# A two-helix minibinder on primosomal replication protein N

The target is primosomal replication protein N from Betaproteobacteria, possibly one domain of it.

Target sequence: MSTNKVDLFATITAKEVLRYSPSGMPVLKFSVEHGSEQMEAKNQRRVMLNLDCVVLGDKAVELDQIEVGQTLSLCGFLMNKGVRSKWPVFNVQGFDKN

Starting design, a 78-residue minibinder: SEALRELIEDLEMVLPQIRFTERLLREMRESGEASGEEVRDARNNLREYRSMARNFIRAIREEIRAEARRAGIGPPNQ

In silico complex, binder last:
């Protein structure tokens, strides 16, 4: 039994406006891009991953202060955006600047 | 109502965070491989998410009572 803990180096490509719910929960939706050269047993091209992200609470306020174009170490978990969606969202629970 | 829908959506966003973080803490304790800082960070995250969920549940209750008052069903809020 294991969680789907994900660690990812990624660059912020877009941020939505920082939002506060009626109860005061900060919510930031943003997008990232991960690019790397991934070589498994065969010659592969550059790997590009685009991923939608969400961060809640104090971390959302902190991340909102980081400019588009910055690269971060992100940690969190993946799930589908909704019960009927096959599109993932990265639920970010922590980050570090590099 | 729109207000109630938004509160329920916020609660639904927080619940997976709680579930994941509880499972992560259990795995950290069972494996013993996580650092003290990693455990503290997970505990702090869980505390924050639980606080958010409690606030949303309270706000949902308040909105239900307000809707009931507008419809003349529940006791007035004094």
């Amino acid at each position: 039994m294991s969680t789907n803990k994900v660690d990812l180096f990624a660059t912020i490509t877009a941020k939505e406006v920082l939002r506060y719910s009626p109860s005061g929960m900060p919510v930031l939706k943003f997008s990232v891009e991960h690019g790397s050269e991934q070589m498994e047993a065969k010659n592969q091209r550059r790997v590009m991953l685009n991923l939608d992200c969400v961060v809640l609470g104090d971390k959302a306020v902190e991340l909102d202060q980081i400019e588009v174009g910055q690269t971060l170490s992100l940690c969190g978990f993946l799930m589908n955006k909704g019960v009927r969606s096959k599109w993932p969202v990265f639920n970010v629970q922590g980050f570090d600047k590099n | 109502s729109e207000a109630l829908r938004e509160l329920i959506e916020d609660l639904e966003m927080v619940l997976p965070q709680i579930r994941f973080t509880e499972r992560l803490l259990r795995e950290m304790r069972e494996s013993g491989e996580a650092s003290g800082e990693e455990v503290r960070d997970a505990r702090n995250n869980l505390r924050e998410y639980r606080s958010m969920a409690r606030n949303f549940i309270r706000a949902i209750r308040e909105e239900i009572r307000a809707e009931a008052r507008r419809a003349g069903i529940g006791p007035p809020n004094q």

The structures and the effects on binding described here are all computed, reasonable guesses from a model rather than laboratory measurements.

## The aromatic contacts around Gln93

The first mutant is F20V/Y49Q. In the starting design, which is the first working design, Phe20 on helix 1 packs against the target's Thr3, Lys5, Phe77 and Gln93, while Tyr49 on helix 2 packs against Gln93 as well. The double mutant is far inferior by the score, and the starting design stays in place. The model no longer settles on a trustworthy arrangement of the two proteins, so there are no new contacts to read. Both mutations remove an aromatic ring beside Gln93, which may be the cause, though the pair cannot show which loss matters more.

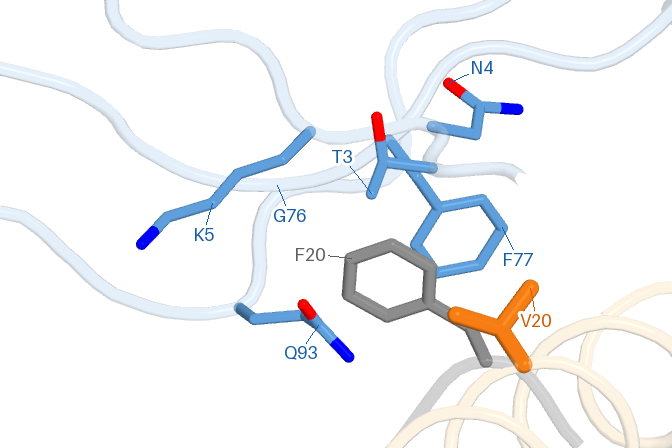
Close-up of F20V, with the old side chain in gray, the new one in orange and target residues including Thr3, Lys5, Phe77 and Gln93 in blue. Throughout, dashed lines are the polar contacts of just the one model drawn; the text goes by what most predictions agree on, which may be fewer bonds.

Next comes Q17N/F20Y/D41E. Gln17 packs on the target's Leu56, Phe77 and Asn91 and hydrogen-bonds to Asn91 and Gln93; Phe20 makes the contacts already described; Asp41, on helix 2, has no steady partner. This mutant ranks higher, and all three mutations are carried forward. Asn17 keeps only Phe77 and the hydrogen bond to Gln93, Tyr20 holds all four of its neighbours, and Glu41 forms a salt bridge with the target's Lys59. Nearby, Met13 gains Leu56 while Arg23 loses Thr3. The new charge pair probably helps, but the credit belongs to the three together.

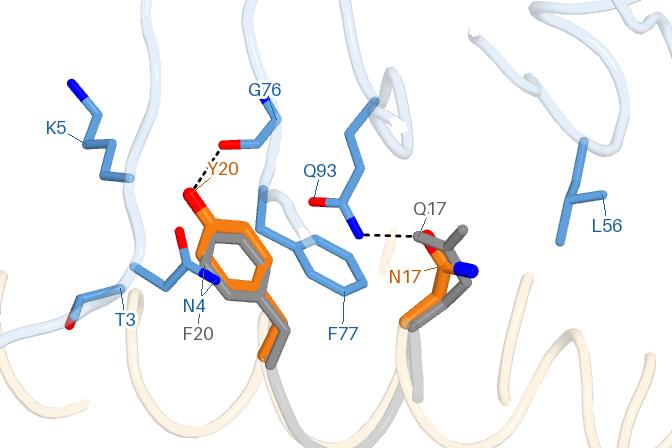
Close-up of F20Y and Q17N, with the target's Thr3, Lys5, Leu56, Phe77 and Gln93.

Y20F/Y49L returns to the same ring pair. Tyr20 touches Thr3, Lys5, Phe77 and Gln93, and Tyr49 rests on Gln93. The score places this mutant far below the working design, which is kept, and again no reliable pose emerges. Phe20 already has a place in the starting design's interface, so replacing Tyr49 with a non-aromatic leucine is the likelier culprit, though this is unproven.

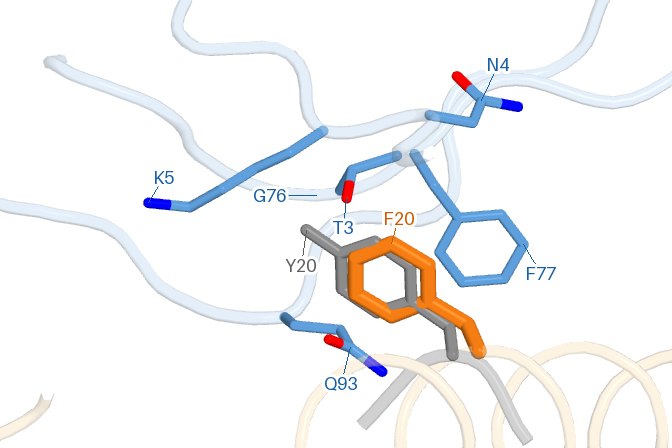
Close-up of Y20F, with the target's Thr3, Lys5, Phe77 and Gln93.

## Helix 2 from Ser23 to Asp58

F56L/A59K moves to the far end of helix 2. Phe56 packs on the target's Ser23 and Met25, and Ala59 touches nothing steadily. The pair is predicted to stabilize the complex by a large margin and becomes the working design. Leu56 retains both of Phe56's contacts, the binder's new Lys59 packs on Ser23, and Asn45 picks up a hydrogen bond to the target's own Lys59. A smaller nonpolar side chain at 56 and a longer one at 59 seem to suit this edge, but the gain is shared between them.

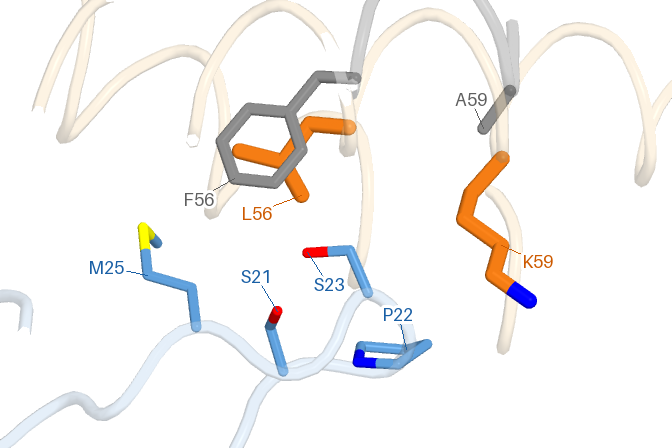
Close-up of F56L and A59K, with the target's Ser21, Pro22, Ser23 and Met25.

In E38K/E48R, two acids become bases. Glu38 only grazes the target's Lys5. Glu48 packs on Gly57 and Asp58 and hydrogen-bonds to the backbone of Asp58, despite lying close to that residue's like charge. The mutant scores level with the working design and is not adopted. Lys38 has no steady contact, and Arg48 just brushes Asp58 and Lys59. Elsewhere, Asp10 gains a hydrogen bond to Ser21 and Met52 gains Leu56, while Asn45 loses its hydrogen bonds to Lys59 and to the backbone of Gln93. Gains and losses plausibly cancel.

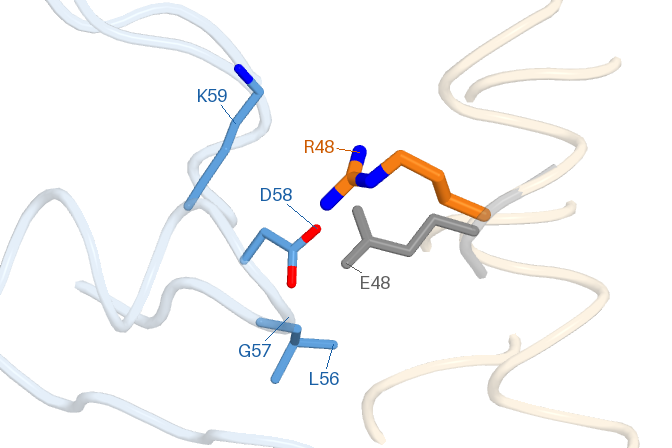
Close-up of E48R, with the target's Leu56, Gly57, Asp58 and Lys59.

## The Phe77 and Met79 face, and Pro22

P16F/E41Q/Y49Q changes one residue on helix 1 and two on helix 2. Pro16 packs on the target's Phe77 and Met79, Glu41 lies near Lys59 and Gln93 with only light contact in this model, and Tyr49 packs on Gln93. The triple mutant ranks far lower, and the working design stands. The predicted complex loses its definition. Gln41 cannot offer Lys59 a charge and Gln49 cannot offer Gln93 a ring; either could contribute, as could the bulk of Phe16.

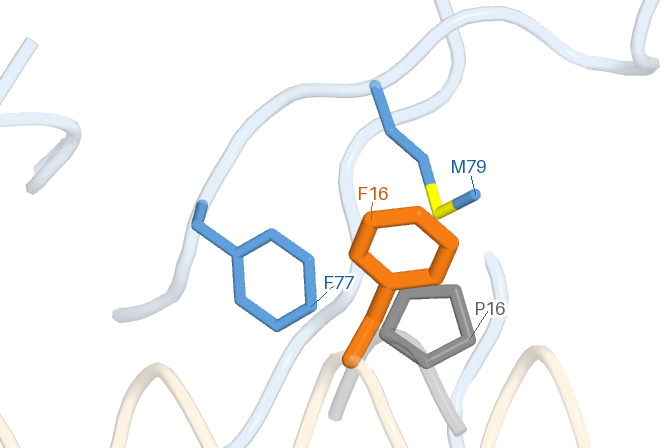
Close-up of P16F, with the target's Phe77 and Met79.

L7F/E38K pairs a larger ring at position 7 with the lysine already seen at 38. Leu7 packs on the target's Pro22, and Glu38 still merely grazes Lys5. This mutant is inferior by the score and is set aside. Phe7 stays on Pro22, and Lys38 again finds no steady contact. The losses lie elsewhere: Asp10 no longer packs on Ser21, Asn45 drops its hydrogen bond to Lys59, and Met52 leaves Gly57. Because E38K also occurs in a mutant that held level, the bulk of Phe7 is the likelier problem.

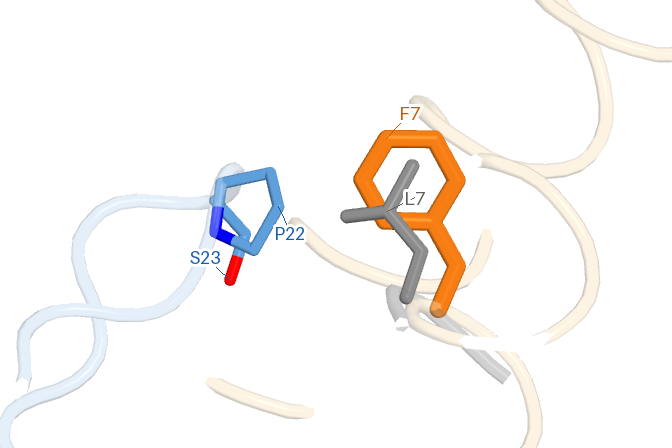
Close-up of L7F, with the target's Pro22 and Ser23.

With N17T/L56V, both helices change. Asn17 packs on the target's Phe77 and hydrogen-bonds to Gln93; Leu56 packs on Ser23 and Met25. The score falls far below that of the working design, which remains. Thr17 keeps Phe77 but not the hydrogen bond, and Val56 keeps Ser23 but not Met25. Asp10 exchanges its packing on Ser21 for a hydrogen bond, Pro16 loses Phe77, and Asn45 loses Lys59. Valine's smaller size fits the lost Met25 contact, though the mutations are not separated.

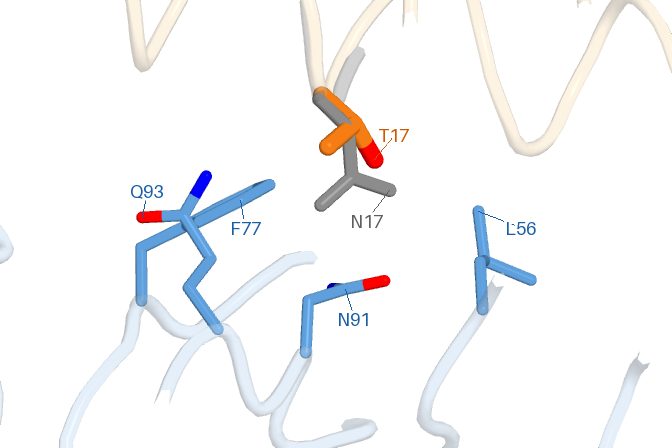
Close-up of N17T, with the target's Leu56, Phe77, Asn91 and Gln93.

## Polar anchors among the nonpolar contacts

L7I/N45S/L56Y touches three sites. Leu7 covers Pro22, Asn45 hydrogen-bonds to the target's Lys59 and to the backbone of Gln93, and Leu56 packs on Ser23 and Met25. Predicted binding is far worse, so none of the three is kept. No dependable pose survives. Tyr56 is larger and more polar than leucine, which may not suit Met25, but any of the three could be responsible.

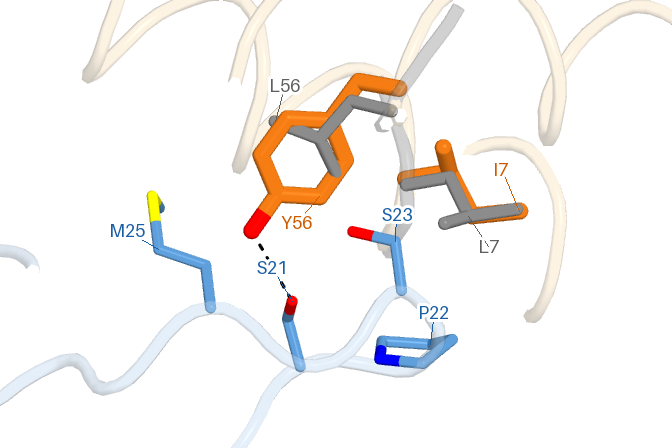
Close-up of L56Y and L7I, with the target's Ser21, Pro22, Ser23 and Met25.

D10Q/E27L/Y49H alters two acids on helix 1 along with Tyr49. Asp10 forms a salt bridge with the target's Arg19 and packs on Ser21 and Met25. Glu27 packs on Ser2 and Thr3 and hydrogen-bonds to Thr3, including its backbone. Tyr49 again covers Gln93. The mutant is predicted to destabilize the complex severely, and the working design is unchanged. The interface cannot be placed with confidence. Neither Gln10 nor Leu27 carries the negative charge it replaces, a reasonable partial explanation.

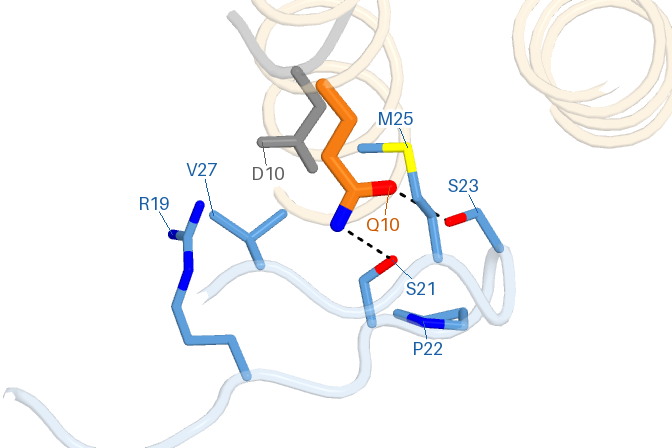
Close-up of D10Q, with the target's Arg19, Ser21, Pro22, Ser23, Met25 and Val27.

## Met13 and Asn45

M13G/N45D pairs a nonpolar site on helix 1 with a polar one on helix 2. Met13 packs on the target's Val27 and Leu56; Asn45 hydrogen-bonds to Lys59 and the backbone of Gln93. By the score this mutant is far inferior and is dropped. The model gives no firm pose. Glycine has no side chain with which to cover Val27 and Leu56, a likely part of the trouble, while the share due to Asp45 is unknown.

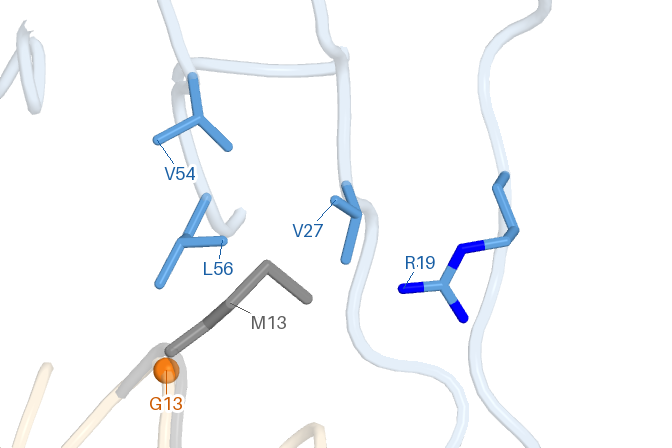
Close-up of M13G, with the target's Arg19, Val27, Val54 and Leu56.

P16L/E48Y replaces the proline that packs on Phe77 and Met79, and the glutamate that packs on Gly57 and Asp58 and hydrogen-bonds to the latter's backbone. It scores far below the working design, which holds. Yet Leu16 still packs on both its neighbours, and Tyr48 packs on Gly57 and hydrogen-bonds to Asp58 and its backbone. What disappears is Glu6's packing on Pro22 and both of Asn45's hydrogen bonds. The contacts at the mutated sites do not explain so large a drop.

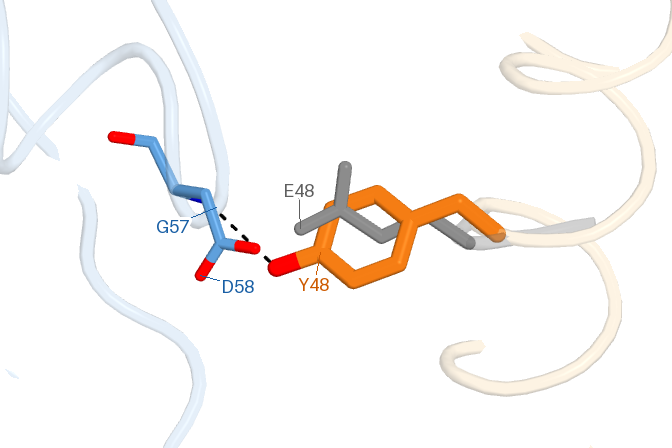
Close-up of E48Y, with the target's Gly57 and Asp58.

M13E/N45D keeps the same aspartate and puts a charge at 13. Met13 starts on Val27 and Leu56, and Asn45 on Lys59 and the Gln93 backbone. The mutant ranks far lower, and neither mutation is retained. Once more the model commits to no pose. A charged Glu13 is probably a poor match for nonpolar Val27 and Leu56, but Asp45 is again present and cannot be cleared.

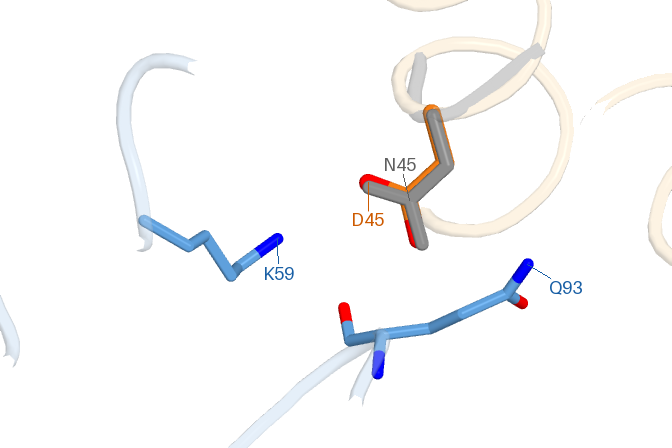
Close-up of N45D, with the variant laid onto the earlier design's pose, and the target's Lys59 and Gln93.

## The helix ends and the strand contacts between them

A3M/N55E works near the start of helix 1 and the end of helix 2. Ala3 scarcely reaches the target's Pro22, and Asn55 has only a marginal contact with Ser23. The pair scores above the working design and replaces it. Met3 now packs on Pro22, Glu55 remains marginal at Ser23, and Met52 gains Leu56. Methionine's larger nonpolar side chain plausibly accounts for the firmer Pro22 contact, though the pair is not tested apart.

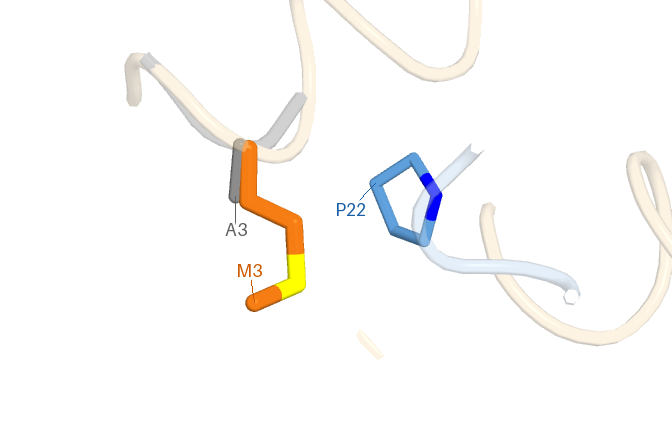
Close-up of A3M, with the target's Pro22.

N17D/L56F revisits two sites. Asn17 packs on Phe77 and hydrogen-bonds to Gln93, and Leu56 packs on Ser23 and Met25. The result is far inferior by the score, leaving the working design in place. Strikingly, Asp17 and Phe56 preserve all of these contacts. Asp10 even gains hydrogen bonds to Ser21 and Ser23, and Met13 gains Met25, but Asp10 loses its salt bridge with Arg19, and Met3 and Leu7 both come off Pro22. The damage appears away from the mutated sites, and the contacts do not show which mutation causes it.

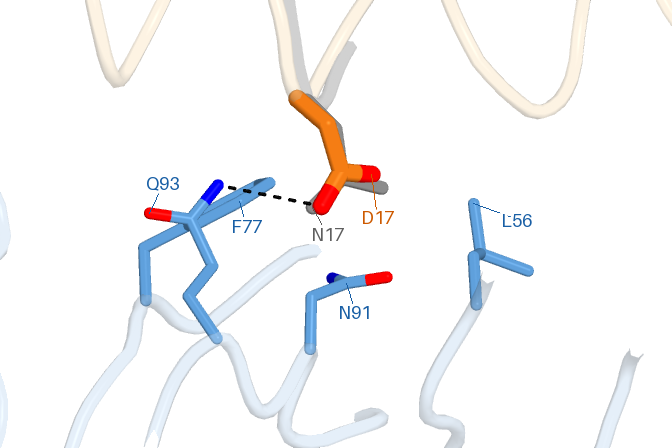
Close-up of N17D, with the target's Leu56, Phe77, Asn91 and Gln93.

In M13L/E55N, Met13 again begins on Val27 and Leu56, and Glu55 at the margin of Ser23. The mutant ranks about equal to the working design, so it is not taken up. Leu13 packs on the same two residues, and Asn55 touches Ser23 as lightly as before. Leucine and methionine are both sizeable and nonpolar, which fits the unchanged ranking.

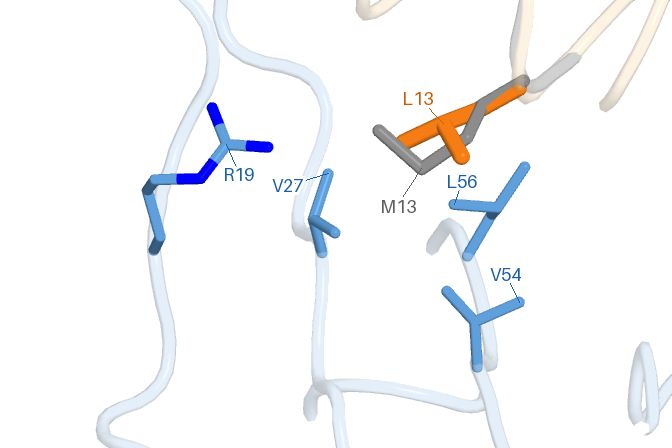
Close-up of M13L, with the target's Arg19, Val27, Val54 and Leu56.

## The best design

The overall best is the design that takes up A3M/N55E on top of Q17N/F20Y/D41E and F56L/A59K. It is far superior to the starting design by the score, and its predicted interface is confident.

Final design: SEMLRELIEDLEMVLPNIRYTERLLREMRESGEASGEEVREARNNLREYRSMARELIRKIREEIRAEARRAGIGPPNQ

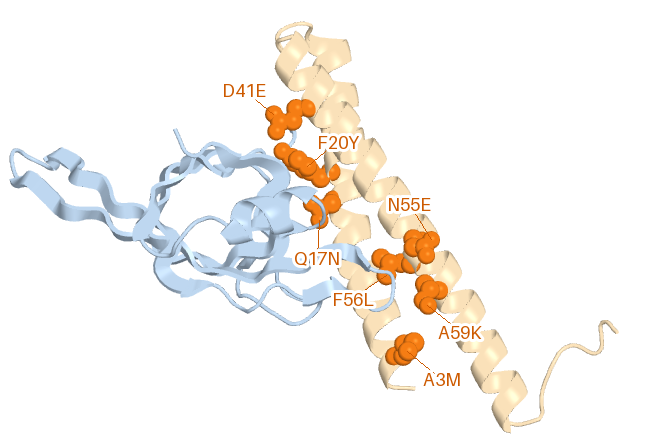
The whole final complex, with the target in pale blue, the binder in pale orange and the side chains that differ from the start as orange spheres.

## What this target wants from a binder

On helix 1, the predictions favor nonpolar side chains at 3 and 7 to cover the target's Pro22, with leucine preferred to phenylalanine at 7. Position 13 wants a sizeable nonpolar residue for Val27 and Leu56: methionine and leucine rank alike, while glycine and glutamate appear only in failing mutants, each alongside N45D. Proline at 16 and an aromatic at 20 serve the Phe77 surface, and both tyrosine and phenylalanine are workable at 20.

On helix 2, Tyr49 looks important for Gln93. Glutamine, leucine and histidine there all accompany large losses, though never alone. Leucine is the best-supported choice at 56; valine, tyrosine and a return to phenylalanine each coincide with a large drop, always with a partner mutation.

Polar residues work where they have partners: Asp10 with Arg19, Glu27 with Thr3, Asn17 with Gln93, Glu41 with the target's Lys59, and Asn45 with Lys59 and the Gln93 backbone. Substitutes at 10, 17, 27 and 45 have so far come only with losses, but always in combination. Positions 38 and 55 seem tolerant, and 48 accepts arginine in one level-scoring pair.

The predictions advise against charge or missing bulk over Val27 and Leu56, against giving up the ring at Gln93, and against judging a mutation by its own contacts alone, since several large drops show up mainly elsewhere in the interface.